Student: The target is a YlbF family regulator from an unclassified Spirochaetota bacterium, possibly just one domain of it. Its sequence is: MEKYEFIVEKARELARMIENNEITVRYRESVEKMKHDAVAQRLLAELVRIGGELNNISGTDAEMTTGKAELEMLKNEFDNNIIVKDHILAQKEYLDMIKMVQERIKNPEM

The starting design is an 89-residue minibinder: DEEEEEAEEALEAILEMAESSPDDEVDWDEVESILEKVLAFPPLSSRMLEKFLIILMMMFLKKLRKKNDEESEEEFEERIKKVLSLEEE

Backbone model:
């Protein structure tokens, strides 16, 4: 077996183990929940729209303060959404797993 | 989406360059930087994860081989096997 083919074979085996892991499954489910949650998607759309409007507005200080306050309220509502919170946690666990795999490849004695 | 496709294209380009270029001409430190940027766009599709792991293993093994020029081919393969077999979930 060629050295390159050996590496490819082992990488595919490891990728399959990662893909079947409960952490990965929960993370992919959280992504689908986010995509199909109307509240989370609406909050995202509002955050993008208002953030863009604030960048393009040359209004009074009061108008800028009101817009920033509204943006902060929306950010807080988005961050407190249970679907969003579950997604952020699942994402962190997934990335921690990937980093652990990366460290094991780098330092095999770990 | 478009960012995920760009990341996958970047990974594929790295794989093609490593396959067709001499090992000495590949800047593995720059490749490592690109891999870290790919992790900023989770979740990784199965294709991206596979490519990411192949590149990571190639990069690491080539860095080690560069530092240990007198390592035998058999010793090199044993280190690869130990690294891969320690990744159990």
């Amino acid at each position: 077996m060629e050295k390159y083919e050996f590496i490819v074979e082992k990488a595919r085996e490891l990728a399959r183990m990662i893909e079947n892991n409960e952490i990965t499954v929960r993370y992919r489910e959280s992504v689908e929940k986010m995509k199909h949650d109307a509240v989370a998607q609406r909050l995202l759309a509002e955050l993008v729209r208002i953030g863009g409007e604030l960048n393009n507005i040359s209004g009074t200080d009061a108008e800028m303060t009101t817009g920033k306050a509204e943006l902060e309220m929306l950010k807080n509502e988005f961050d407190n959404n249970i679907i969003v919170k579950d997604h952020i946690l699942a994402q962190k666990e997934y990335l921690d797993m990937i980093k652990m795999v990366q460290e094991r490849i780098k330092n095999p004695e770990m | 989406d478009e960012e995920e496709e760009e990341a996958e294209e970047a990974l594929e380009a790295i794989l093609e360059m490593a396959e067709s270029s001499p090992d000495d001409e590949v800047d593995w430190d720059e490749v490592e930087s690109i891999l870290e940027k790919v992790l900023a766009f989770p979740p990784l599709s199965s294709r991206m994860l596979e490519k990411f792991l192949i590149i990571l293993m190639m990069m690491f093994l080539k860095k080690l081989r560069k530092k240990n020029d007198e390592e035998s081919e058999e010793e090199f393969e044993e280190r690869i096997k130990k690294v891969l077999s320690l990744e159990e979930e």

Where does it sit?

Tutor: Mainly against helices near the target's two ends, including hydrophobic Ile7, Leu14, Ile18 and Ile105, with a binder loop beside the target's Tyr27. All structures and outcomes here are computed predictions, and no binding has been measured.

Student: The first round substitutes binder leucine 49 to lysine. In helix 3, the leucine touches the target's Ala15, Ile18 and Glu19.

Tutor: It underperforms in silico, so Leu49 stays. The model cannot place the lysine reliably, but a charge probably suits this largely nonpolar patch poorly.

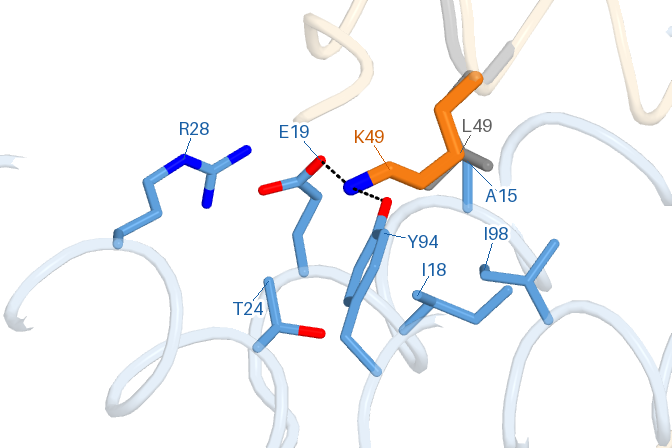
Leucine 49 to lysine, with the old side chain gray, the new one orange, and target residues including Ala15, Ile18 and Glu19 blue. Each close-up shows one of several predicted models, with close polar atoms joined by dashes; the text counts only contacts that most of the models share.

Student: What about leucine 53 to phenylalanine? On the same helix, it contacts the target's Leu14 and Ala15.

Tutor: This is far more likely to bind, by the model, and becomes the working design. Phe53 meets the target's Ala11, Leu14, Ile18, Val101 and Ile105. The ring spans both target helices, plausibly filling the hydrophobic space between them.

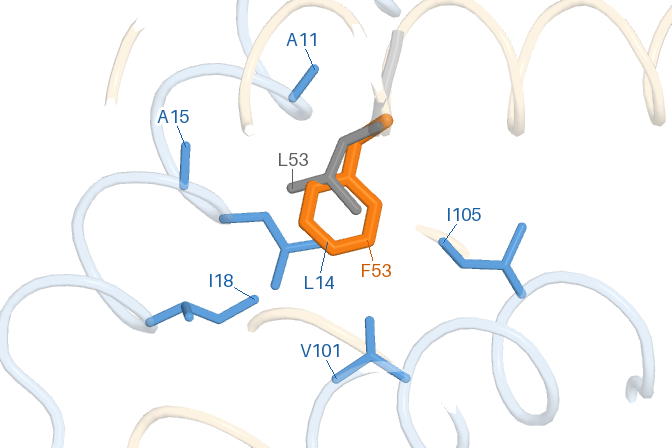
Leucine 53 to phenylalanine, with target Leu14, Ile18, Val101 and Ile105.

Student: And glutamate 73 to arginine, in helix 4, where the glutamate lies against the target's Lys3?

Tutor: That underperforms the working design in silico and is dropped. Arg73 keeps no consistent target contact, and binder Glu19 loses the target's Tyr4. A positive charge may be unwelcome near Lys3.

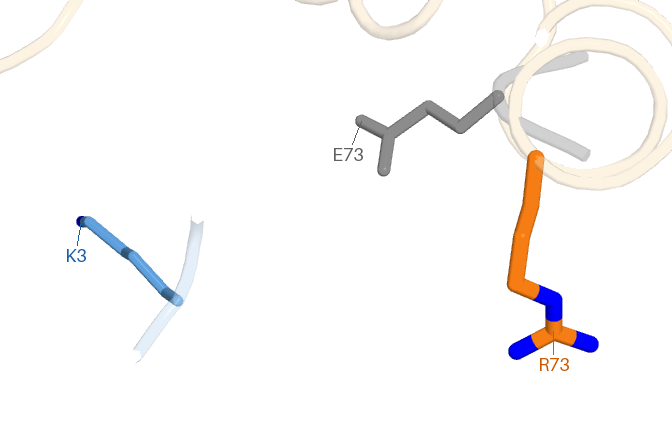
Glutamate 73 to arginine, with target Lys3.

Student: Next come methionine 58 to tyrosine and glutamate 88 to aspartate. Met58, in helix 3, touches the target's Tyr4 and Ile7; Glu88, in the tail, touches its Met17.

Tutor: The pair is less likely to bind, by the model, and neither is kept. Tyr58 holds the same partners, the shorter Asp88 only grazes Met17, and binder Glu87 loses its salt bridge to the target's Arg104. Either substitution could be responsible.

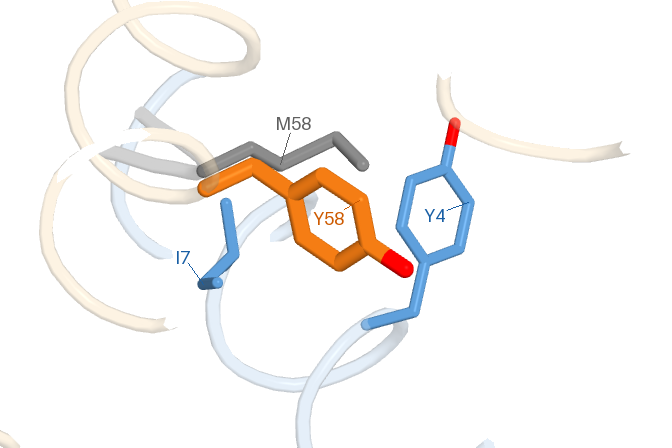
Methionine 58 to tyrosine, with target Tyr4 and Ile7.

Student: How does valine 83 to alanine fare? From helix 4, the valine rests on the target's Arg104 and Ile105.

Tutor: It underperforms by a wide margin in silico, so valine remains. Ala83 reaches only Arg104, and the binder's Glu87 salt bridge disappears. A lone methyl group seems too small to cover Ile105.

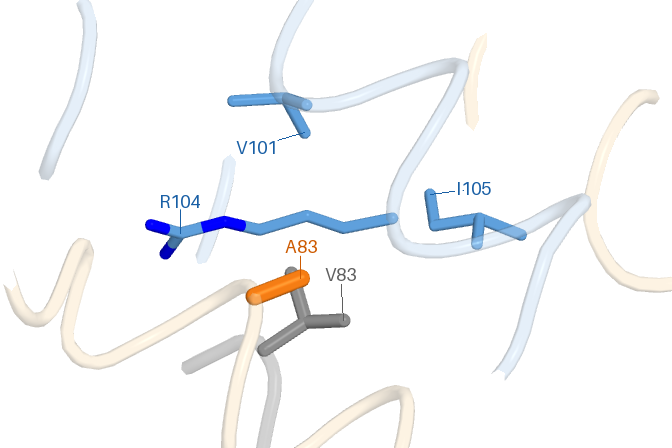
Valine 83 to alanine, with target Arg104 and Ile105.

Student: Now leucine 61 to phenylalanine with arginine 79 to histidine. Leu61, in helix 3, meets the target's Lys3 and Ile7. Arg79, in helix 4, hydrogen-bonds to the target's Ile105 backbone and touches Pro108.

Tutor: Together they outperform the working design in silico, and both carry forward. Phe61 lies against the target's Tyr4, Phe6 and Ile7, while His79 hydrogen-bonds to the backbones of Arg104 and Ile105. Aromatic packing and backbone bonding could each help, but the credit cannot be divided.

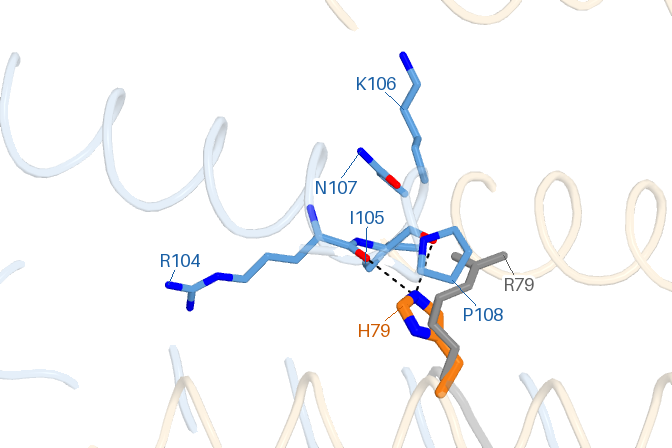
Arginine 79 to histidine, with target Arg104, Ile105 and Pro108.

Student: What of phenylalanine 53 to leucine with isoleucine 54 to glutamine? Phe53 spans the two target helices, and Ile54 touches the target's Val8 and Ala11.

Tutor: The pair performs about equally in silico and is not adopted. Gln54 keeps the same partners, while Leu53 holds Ala11, Leu14, Ala15 and Ile18 but loses Val101 and Ile105. The contacts don't explain why that loss costs so little. The ring's advantage may depend on its surroundings.

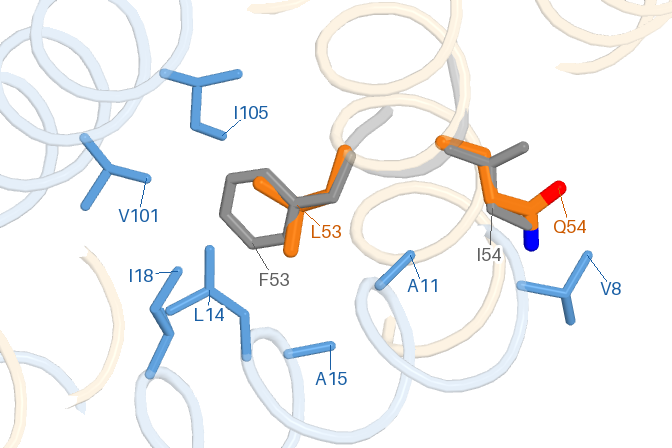
Phenylalanine 53 to leucine and isoleucine 54 to glutamine, with target Val8, Ala11, Leu14 and Ile105.

Student: Then histidine 79 to alanine, where the histidine bonds to the target's backbone and touches Ile105 and Pro108?

Tutor: By the model, that is less likely to bind, so His79 stays. Alanine retains only Pro108. Its side chain cannot hydrogen-bond and offers little surface, which probably explains the drop.

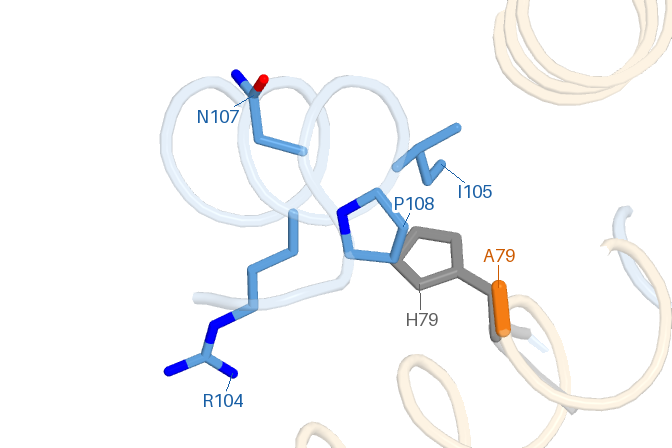
Histidine 79 to alanine, with target Arg104, Ile105 and Pro108.

Student: Consider glutamate 19 to leucine with phenylalanine 76 to leucine. Binder Glu19, in helix 1, touches the target's Met1 and Tyr4 and hydrogen-bonds to the Met1 backbone. Phe76, in helix 4, meets its Phe6 and Ile7.

Tutor: This variant underperforms heavily in silico and is discarded. Both leucines keep the same neighbors, but the hydrogen bond goes, as does a salt bridge from binder Glu77 to the target's Lys10. This round alone cannot say which substitution matters.

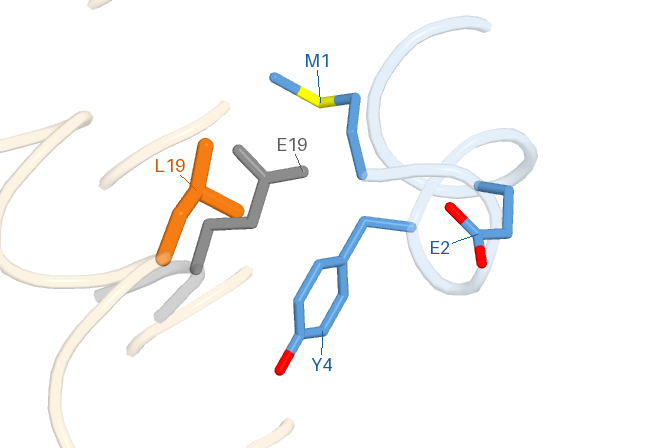
Glutamate 19 to leucine, with target Met1 and Tyr4.

Student: And glutamate 87 to tyrosine? In helix 4, the glutamate touches the target's Leu14 and Val101 and forms a salt bridge with Arg104.

Tutor: The tyrosine is more likely to bind, by the model, and joins the working design. It contacts the target's Met17, Ile18 and Val101 and hydrogen-bonds to Arg104. It probably covers hydrophobic surface better while still offering the arginine a polar partner.

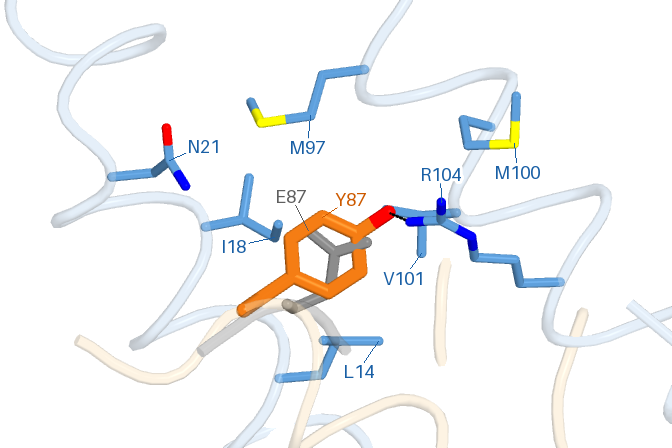
Glutamate 87 to tyrosine, with target Ile18, Val101 and Arg104.

Student: What about phenylalanine 60 to arginine, in helix 3 beside the target's Pro108?

Tutor: Little changes in silico, and Phe60 is retained. Arginine also touches Pro108, so its long stem may serve as well as a ring.

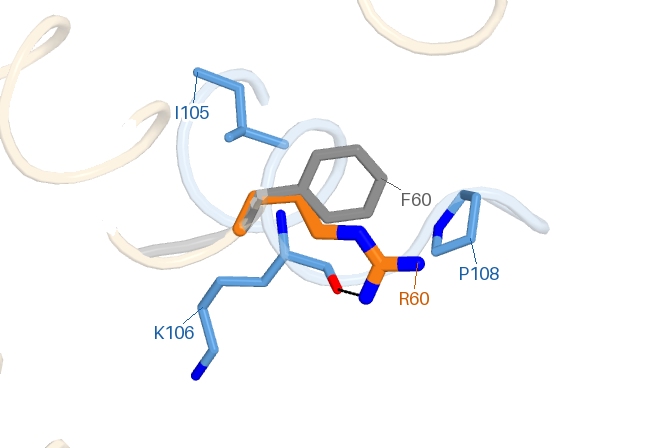
Phenylalanine 60 to arginine, with target Pro108.

Student: Isoleucine 54 to alanine, at the contact with the target's Val8 and Ala11?

Tutor: It is about as likely to bind, by the model, and is not taken up. Ala54 only brushes the target's Ile7 and Ala11, suggesting that bulk here contributes little.

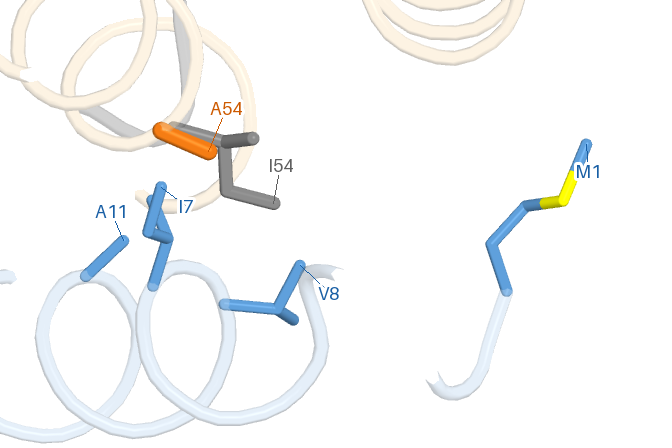
Isoleucine 54 to alanine, with target Ile7, Val8 and Ala11.

Student: Next is proline 42 to glycine. This loop residue touches the target's Tyr27, Gln91, Tyr94 and Leu95, and its backbone hydrogen-bonds to Tyr27.

Tutor: The two come out level in silico, so proline stays. Gly42 keeps just a faint contact with Tyr27. New contacts elsewhere, such as binder Leu39 with the target's Tyr94, may compensate.

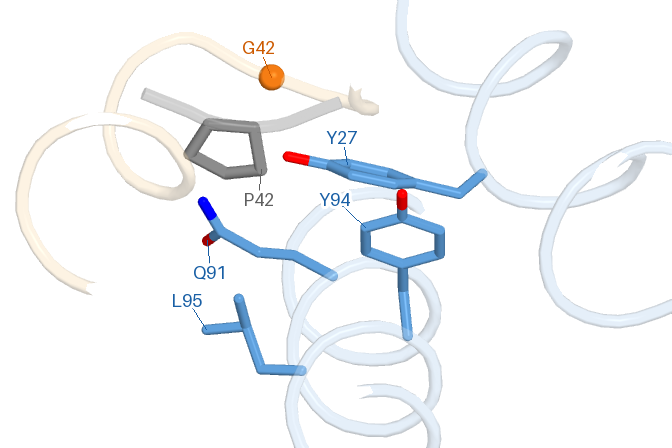
Proline 42 to glycine, with target Tyr27, Gln91, Tyr94 and Leu95.

Student: And glutamate 32 to glutamine, in helix 2, where the glutamate forms a salt bridge with the target's Lys106?

Tutor: By the model, binding is neither more nor less likely, and Glu32 remains. Glutamine hydrogen-bonds to Lys106, so a neutral polar partner appears sufficient.

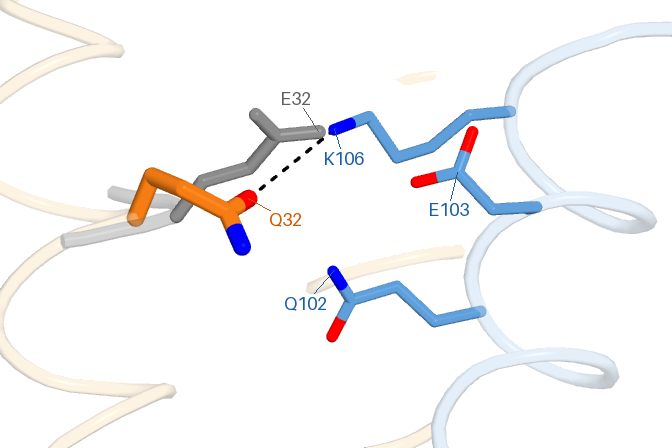
Glutamate 32 to glutamine, with target Lys106.

Student: How about valine 83 to isoleucine, against the target's Arg104 and Ile105?

Tutor: It roughly matches the working design in silico, which keeps valine. Ile83 holds both partners and adds the target's Leu14. Once Ile105 is covered, extra bulk seems to bring little.

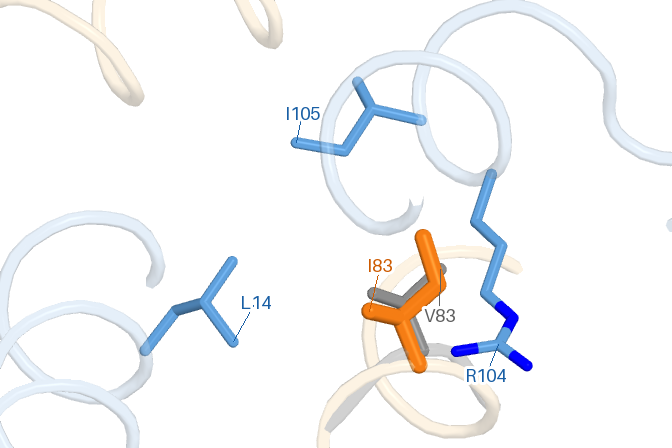
Valine 83 to isoleucine, with target Leu14, Arg104 and Ile105.

Student: What does glutamate 19 to leucine do alone? The glutamate still bonds to the target's Met1 backbone and touches Tyr4.

Tutor: It makes no real difference in silico and is set aside. Leu19 touches only Tyr4, so the hydrogen bond looks dispensable. That points to phenylalanine 76 to leucine as the likelier cause of the earlier large drop, though the working design has since changed.

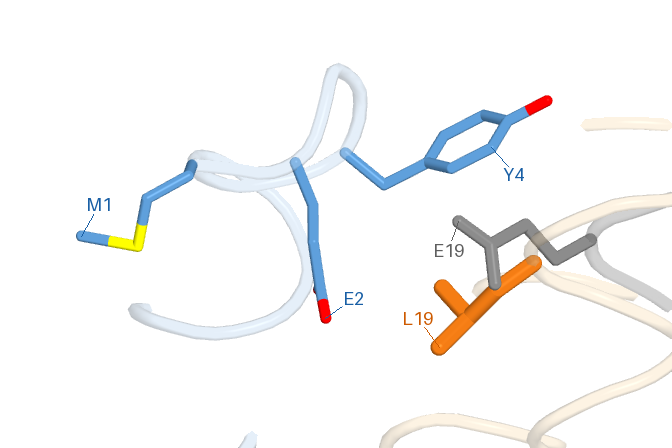
Glutamate 19 to leucine, with target Met1 and Tyr4.

Student: Now leucine 56 to arginine with phenylalanine 60 to arginine. In helix 3, Leu56 meets the target's Gln102 and Ile105, and Phe60 its Pro108.

Tutor: The pair is about as likely to bind, by the model, and neither is kept. Both arginines retain those partners. Arg56 adds a hydrogen bond to Gln102 but sits near the positive Lys106, effects that may cancel.

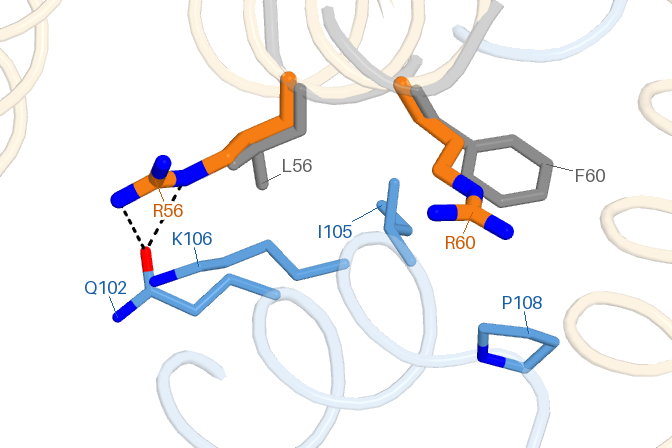
Leucine 56 to arginine and phenylalanine 60 to arginine, with target Gln102, Ile105, Lys106 and Pro108.

Student: And glutamate 19 to arginine, at that contact with the target's Met1 and Tyr4?

Tutor: The result is comparable in silico, so glutamate stays. Arg19 merely skims Tyr4, again suggesting that this position contributes little.

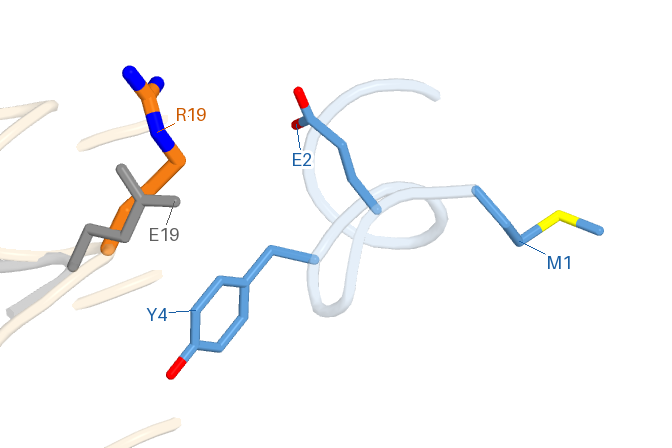
Glutamate 19 to arginine, with target Met1 and Tyr4.

Student: Which design comes out best overall?

Tutor: The one carrying Phe53, Phe61, His79 and Tyr87. It far outperforms the start in silico, with a confidently predicted interface. Its sequence is: DEEEEEAEEALEAILEMAESSPDDEVDWDEVESILEKVLAFPPLSSRMLEKFFIILMMMFFKKLRKKNDEESEEEFEEHIKKVLSLYEE

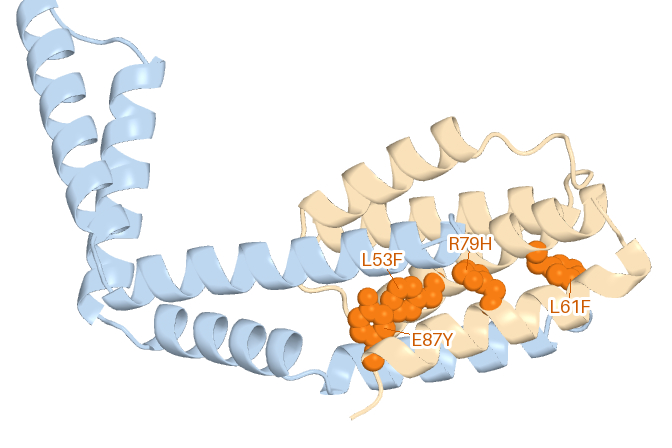
The final complex, with the target pale blue, the binder pale orange and side chains that differ from the start as orange spheres.

Student: So what does this target want from a binder?

Tutor: The predictions favor hydrophobic coverage of its two helices from binder helices 3 and 4. That means leucine at 49, valine or isoleucine at 83, and phenylalanine at 53, although leucine there holds level alongside Gln54. Near the target's Phe6 and Ile7 they favor binder Phe76 and Phe61, though neither is tested alone. Around the target's Arg104 they favor rings that also hydrogen-bond: histidine at 79 and tyrosine at 87.

Binder positions 19, 32, 42, 54, 56 and 60 tolerate the substitutions tried. The predictions argue against lysine at 49, arginine at 73, the Tyr58 and Asp88 pairing, and shrinking 79 or 83 to alanine.